# Substitutions in a nanobody against a Brassicaceae protease inhibitor

The target is a protease inhibitor from Brassicaceae: MSSECAGKNSWPELLGTNGDYAASVIERENSRVDAMVILDGTPVTGDFRCDRVRVRVNRNRIVVQVPTTG

The starting nanobody, numbered sequentially along its chain: QVQLVESGGGLVQAGGSLRLSCAASGFTIKYVVSHWYRQAPGKEREWVAAITFDGDRTHYADSVKGRFTISRDNAKNTVYLQMNSLKPEDTAVYYCNVVEIDSDGRPYHYWGQGTQVTVSS

Structure prediction before any mutation:
Amino acid sequence: MSSECAGKNSWPELLGTNGDYAASVIERENSRVDAMVILDGTPVTGDFRCDRVRVRVNRNRIVVQVPTTG
Amino acid sequence: QVQLVESGGGLVQAGGSLRLSCAASGFTIKYVVSHWYRQAPGKEREWVAAITFDGDRTHYADSVKGRFTISRDNAKNTVYLQMNSLKPEDTAVYYCNVVEIDSDGRPYHYWGQGTQVTVSS
């Protein structure tokens, strides 16, 4: 699964940054990825995609989970 | 003025332990995410661990998971990295990093000077 995702696939350095800023950085650093900001705890689909990063934020829109492809 | 000062590094035998400290001044660590990074000679700086402020969630690089523990003491405005079962591969300069968000939503990173950890075989 992860070996088939081209480019950078994990952004631990974005923990503690603003979610919208983090999404823009992710899409800049891997042009194959669509990054979307979601509130932490939001139910999501269980499928895996190499072109998707969910940026999980708290109510202040601060990134609280390591953004990764999937 | 914002300052981060790392301490606790040194020379230790493989299998040993060290506790690193990052003392912060000029801001309060309670409301920010704090990180530890490391850089070995000739390598890029590598992320090691982070602690968030909401529920004190902790995150670790796979290479250190189960051996290192990040924590903080808000009363002392200090972040810690407890390093156990040290390996020669852990030899590096360890840096403390905190992220603040300005009024425009942009991150601002503060870095310490680093503390050397050397693990002998």

All structures and binding outcomes here are computed predictions, not laboratory measurements.

## Val33→Tyr and His59→Ile

What happens with tyrosine in the nanobody's CDR1 and isoleucine in its CDR2?

Computed binding goes down, so the starting design remains the parent. Val33 rests against the target's Leu15 and Gly16, while His59 contacts target Leu15, Gln65 and Val66 and hydrogen-bonds to Val64's backbone. The variant has no reliable placement. Tyrosine may be too bulky, and isoleucine's side chain cannot hydrogen-bond, but either could be responsible.

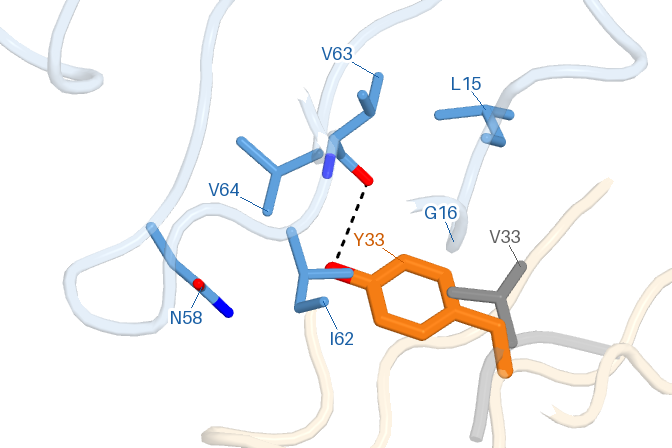
Val33→Tyr near target Leu15 and Gly16, with the old side chain gray, the new one orange and target residues blue. In every panel, a dashed line is a polar contact in that particular model; a bond that most other predictions lack is treated as absent in the text.

## Asp54→Glu and Val99→Thr

How do a longer acid in CDR2 and a hydroxyl in CDR3 fare?

The pair sends computed binding down and is dropped. In the parent, Asp54 lies against target Val64 and Val99 against target Gly16. Glutamate reaches farther and threonine makes a nonpolar contact partly polar, either of which might explain why the variant's position becomes uncertain.

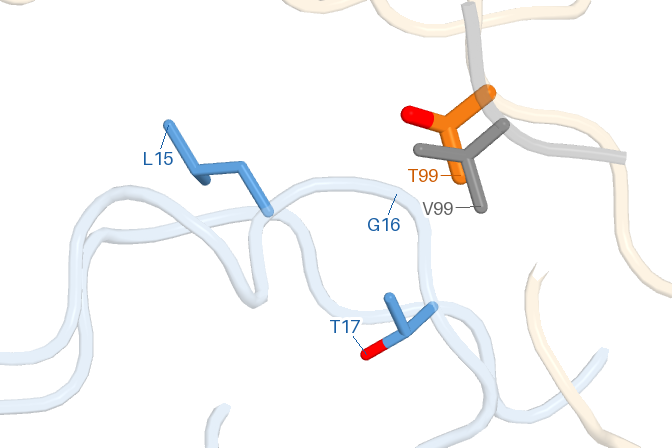
Val99→Thr beside target Leu15, Gly16 and Thr17.

## His35→Lys and Pro107→Val

What follows when two rings give way to open chains?

Computed binding goes down, and the parent stays. His35 in CDR1 touches the target's Leu15 and hydrogen-bonds to its backbone; Pro107 in CDR3 meets target Thr17 and Tyr21. No convincing complex emerges. Flexible lysine may miss histidine's geometry, or valine may loosen the loop.

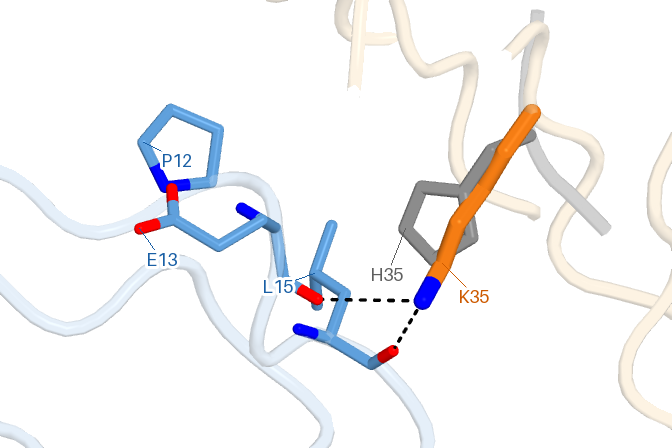
His35→Lys with target Pro12, Glu13 and Leu15.

## Ala50→Ile and Arg57→Ser

What if one CDR2 side chain grows while another shrinks?

Down goes computed binding, and neither substitution is kept. Ala50 only grazes target Leu15, whereas Arg57 forms a salt bridge with target Asp40 and leans on Val64. Serine lacks the charge and reach for that bridge, and isoleucine may crowd Leu15. The variant has no dependable placement to distinguish these explanations.

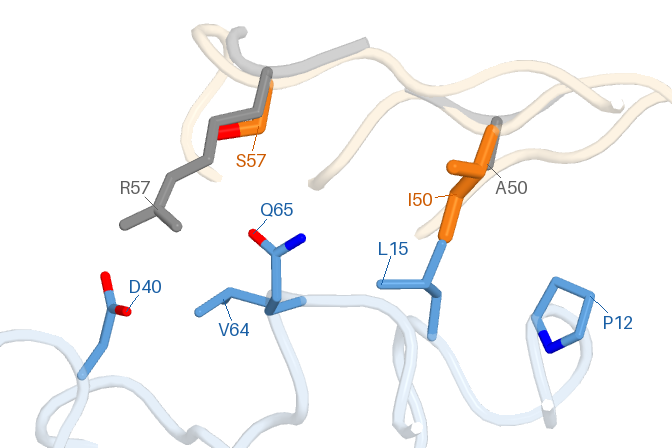
Arg57→Ser and Ala50→Ile, laid onto the parent's pose, near target Leu15, Asp40 and Val64.

## His35→Tyr and Thr52→Leu

What does this trial's added bulk in CDR1 and CDR2 do?

It takes computed binding down, leaving the parent in place. Thr52 merely brushes target Val64, and the variant cannot be positioned with confidence. Tyrosine's longer ring may not preserve His35's hydrogen bond to the backbone of target Leu15, though leucine could also contribute.

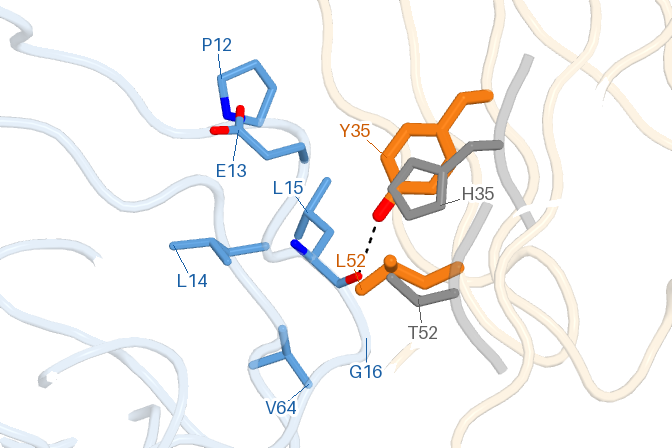
His35→Tyr and Thr52→Leu near target Leu15 and Val64.

## Thr52→Leu and Ser103→Glu

How does the same leucine fare alongside an acid in CDR3?

Computed binding goes up, and this variant becomes the parent. Where threonine skims target Val64, Leu52 settles against both Leu15 and Val64, a natural match of hydrophobic side chains. Position 103 has no lasting target contact either way, so leucine is the likelier cause. That also casts suspicion on Tyr35 in the previous trial.

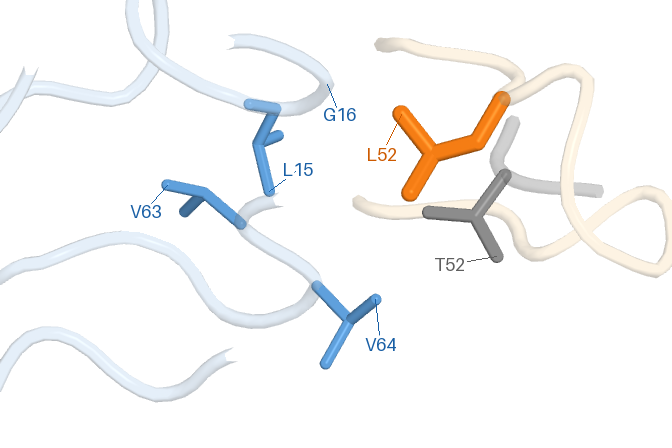
Thr52→Leu beside target Leu15 and Val64.

## Leu52→Thr and Tyr108→Glu

What comes of restoring threonine while placing another acid in CDR3?

Computed binding goes down, so the parent keeps Leu52 and Tyr108. Thr52 only grazes target Leu15 and Val64, which leucine covers well. Neither residue at 108 engages the target consistently. The result supports a role for hydrophobic packing at 52, although the second substitution prevents a clean test.

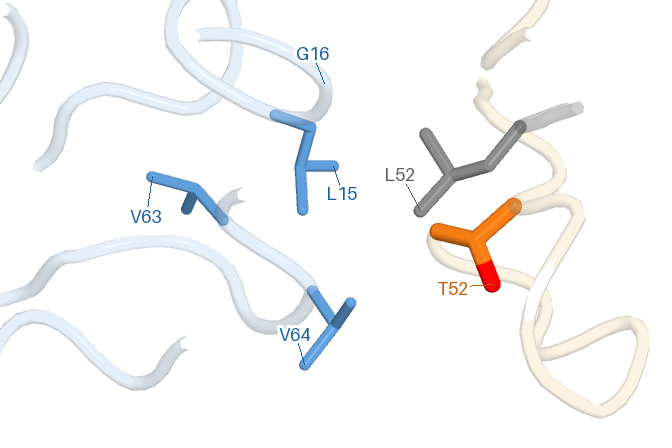
Leu52→Thr beside target Leu15 and Val64.

## His59→Trp and Gly105→Tyr

What is the effect of large aromatics in CDR2 and CDR3?

Computed binding holds about level, and the parent is retained. Trp59 lies against target Leu15, Val64, Gln65 and Val66 but lacks histidine's hydrogen bond to Val64's backbone. Gly105 skims target Thr17, Asn18 and Tyr21, while Tyr105 rests on Asn18. Added packing may offset the lost bond.

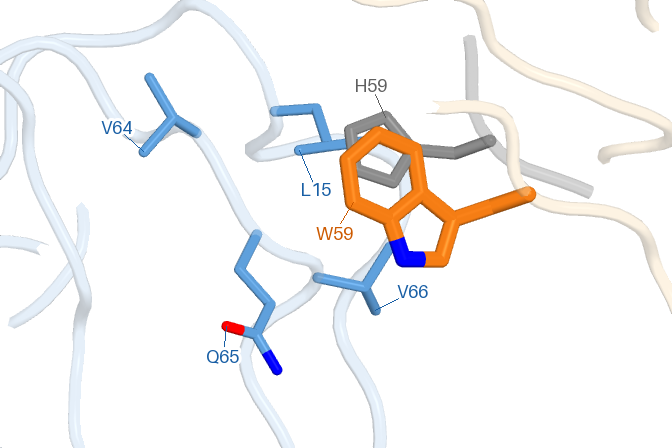
His59→Trp with target Leu15, Val64, Gln65 and Val66.

## Ala50→Val and Gly105→Thr

How do branched side chains fare at these small positions?

Computed binding goes down sharply, and both are discarded. Ala50 just reaches target Leu15 and Gly105 brushes Thr17, Asn18 and Tyr21, but the variant has no trustworthy placement. Both enlargements at 50 accompany losses, suggesting limited room. Position 105 accepts tyrosine, so any trouble there more likely involves threonine's branching near the backbone than its size.

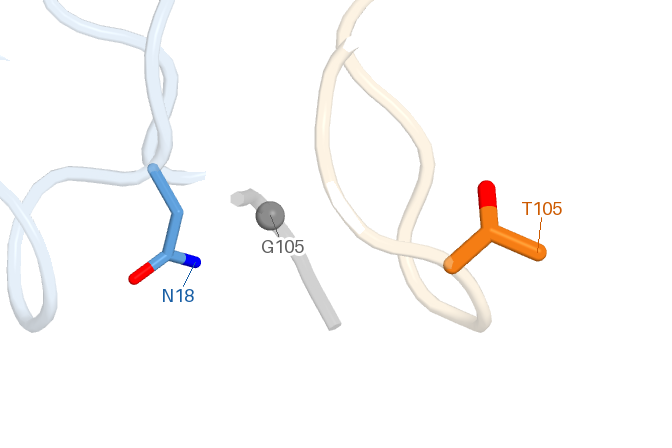
Gly105→Thr, laid onto the parent's pose, near target Asn18.

## Leu52→Tyr and Gly105→Pro

What happens with an aromatic in CDR2 and a proline in CDR3?

Computed binding goes a long way down, and the parent stands. Leu52's fit against target Leu15 and Val64 and Gly105's light contacts give way to an uncertain complex. Tyrosine may overfill leucine's space, or proline may forbid a backbone shape that glycine allows.

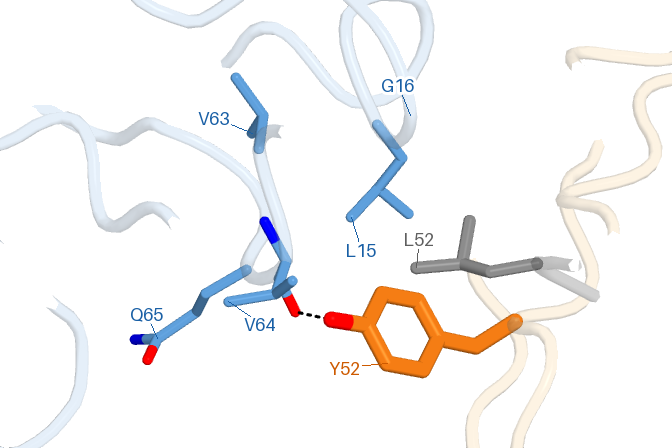
Leu52→Tyr near target Leu15 and Val64.

## His35→Phe and Asp54→Asn

How does the nanobody respond to a nonpolar ring and a neutral amide?

Computed binding goes down steeply, so neither is adopted. In this parent, His35 only brushes target Pro12 and Glu13, and Asp54 hydrogen-bonds to target Asn58. The variant finds no reliable placement. Phenylalanine removes histidine's polar atoms, and asparagine may weaken the bond to Asn58. Every replacement at either position accompanies a loss, though none is tested alone.

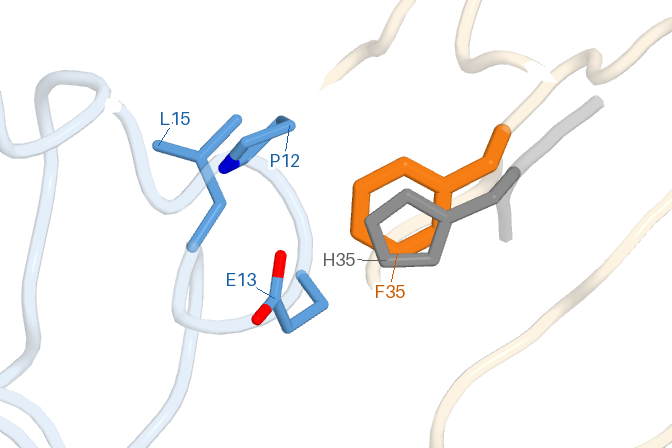
His35→Phe with target Pro12, Glu13 and Leu15.

## Ile101→Pro and Arg106→Pro

What do two prolines do in CDR3?

Computed binding goes up by a large margin, making this the new parent. Pro101 keeps isoleucine's contact with target Thr17 and adds Ile62, while Pro106 takes over arginine's place against target Tyr21. The nanobody's His35 also gains packing on target Glu13. Proline rings suit aromatic and nonpolar surfaces and may hold the loop in a fitting shape, but the credit belongs to the pair.

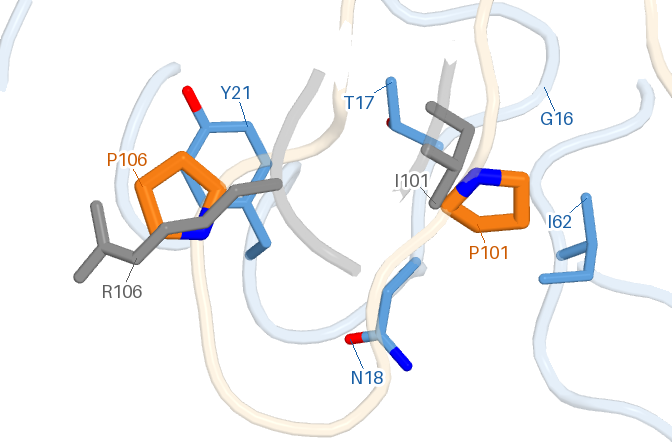
Ile101→Pro and Arg106→Pro with target Thr17, Tyr21 and Ile62.

## Val33→Ala and Phe53→Pro

What results from smaller side chains in CDR1 and CDR2?

Computed binding goes up, and both substitutions join the parent. Ala33 only grazes target Leu15 and Gly16, where valine sits firmly, and Pro53 gives up phenylalanine's contact with target Ile62. Elsewhere, the nanobody's Asp54 gains packing on target Val64, while its Val99 loses target Thr17. These mostly reduced contacts do not explain the gain; a better-shaped CDR2 is one possibility.

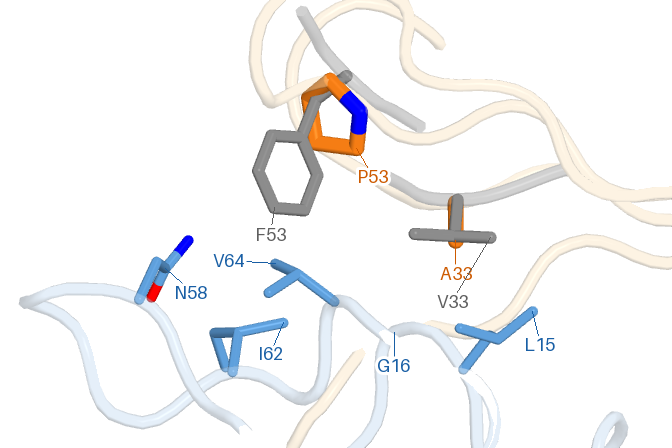
Val33→Ala and Phe53→Pro near target Leu15, Gly16 and Ile62.

## Thr28→Ser and Asp104→Ser

Do serines in CDR1 and CDR3 make a difference?

Computed binding barely moves, and the parent stays. Neither position holds a target contact before or after, so the lost methyl group and charge probably have little to act on.

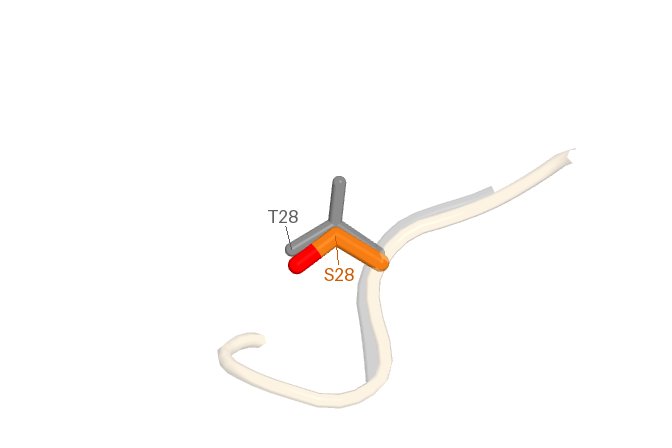
Thr28→Ser, with no target residue close enough to draw.

## Lys30→Glu and Glu100→Asp

What about reversing a CDR1 charge and shortening a CDR3 acid?

Computed binding is essentially unchanged, so neither is carried forward. Old and new side chains alike lack a steady target partner, which may be why even a charge reversal passes unnoticed.

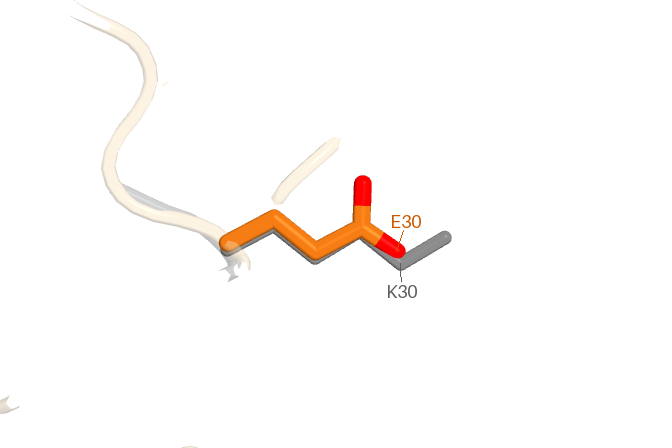
Lys30→Glu, with no target residue nearby.

## Val32→Leu and Glu100→Asp

How does that shorter acid fare with a larger hydrophobic residue in CDR1?

Computed binding stays about the same, and the parent is kept. Neither position makes lasting contact with the target. Unlike Leu52, Leu32 finds no target surface to cover.

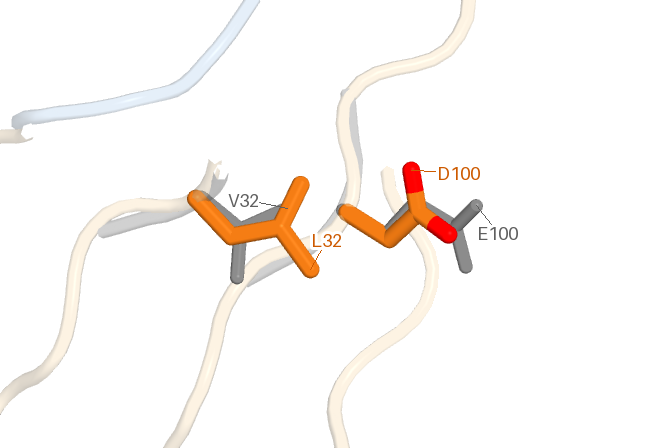
Val32→Leu and Glu100→Asp, with no target residue in range.

## Val32→Leu and Asp104→Ser

What if Leu32 is paired with the CDR3 serine instead?

This trial leaves computed binding roughly level and the parent unchanged. Both positions again lack consistent target contacts, in keeping with their earlier pairings.

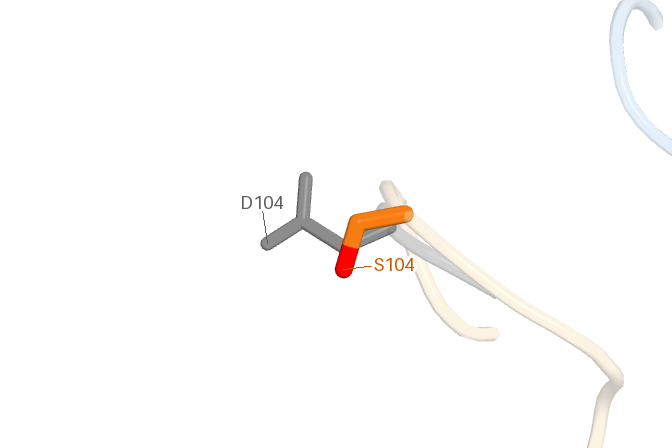
Asp104→Ser, with no target residue close by.

## Thr28→Ser and Lys30→Glu

What happens when these CDR1 substitutions are combined?

There is no clear shift in computed binding, and the parent remains. Neither the original residues nor their replacements engage the target steadily, suggesting that this stretch contributes little to the interface.

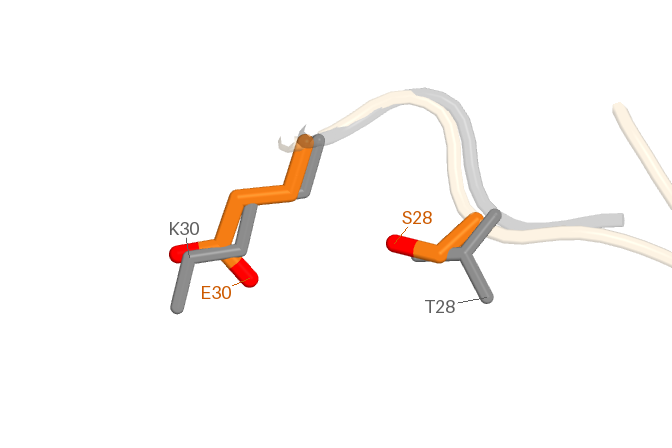
Thr28→Ser and Lys30→Glu, with no target residue near enough to show.

## The resulting design

The best design carries Val33→Ala, Thr52→Leu, Phe53→Pro, Ile101→Pro, Ser103→Glu and Arg106→Pro. Its computed binding is far above that of the start, and its interface is predicted with confidence.

Its sequence is: QVQLVESGGGLVQAGGSLRLSCAASGFTIKYVASHWYRQAPGKEREWVAAILPDGDRTHYADSVKGRFTISRDNAKNTVYLQMNSLKPEDTAVYYCNVVEPDEDGPPYHYWGQGTQVTVSS

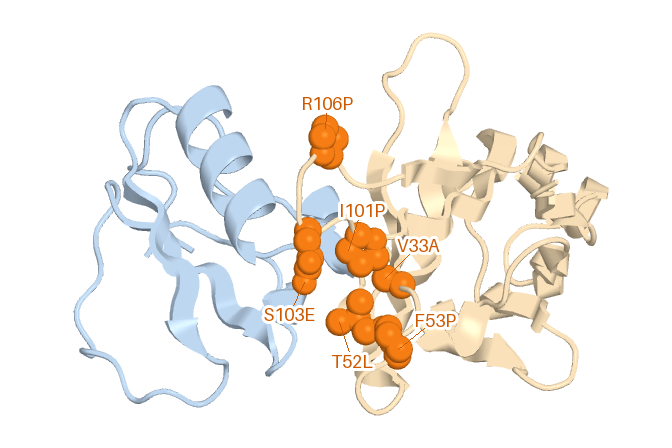
The whole final complex, with the target pale blue, the nanobody pale orange and side chains that differ from the start as orange spheres.

## What this target wants from a binder

The predictions favor a medium-sized hydrophobic residue, Leu52, against target Leu15 and Val64, with polar contacts around it. The nanobody's His35 and His59 hydrogen-bond to the backbones of those target residues, respectively, while its Asp54 bonds to target Asn58 and its Arg57 pairs with target Asp40. Framework Trp47 covers target Pro12.

In CDR3, they favor compact, rigid rings: Pro101 against target Thr17 and Ile62, Pro106 against Tyr21, and Pro107 against Thr17 and Tyr21. Small Ala33 and Pro53 are favored as a pair.

Since substitutions come in pairs, the cautions are inferences. The predictions argue against replacing His35, Asp54 or Arg57, enlarging Ala50, putting tyrosine at 33 or 52, or putting threonine or proline at 105. The substitutions tried at nanobody positions 28, 30, 32, 100 and 104 leave computed binding about where it is.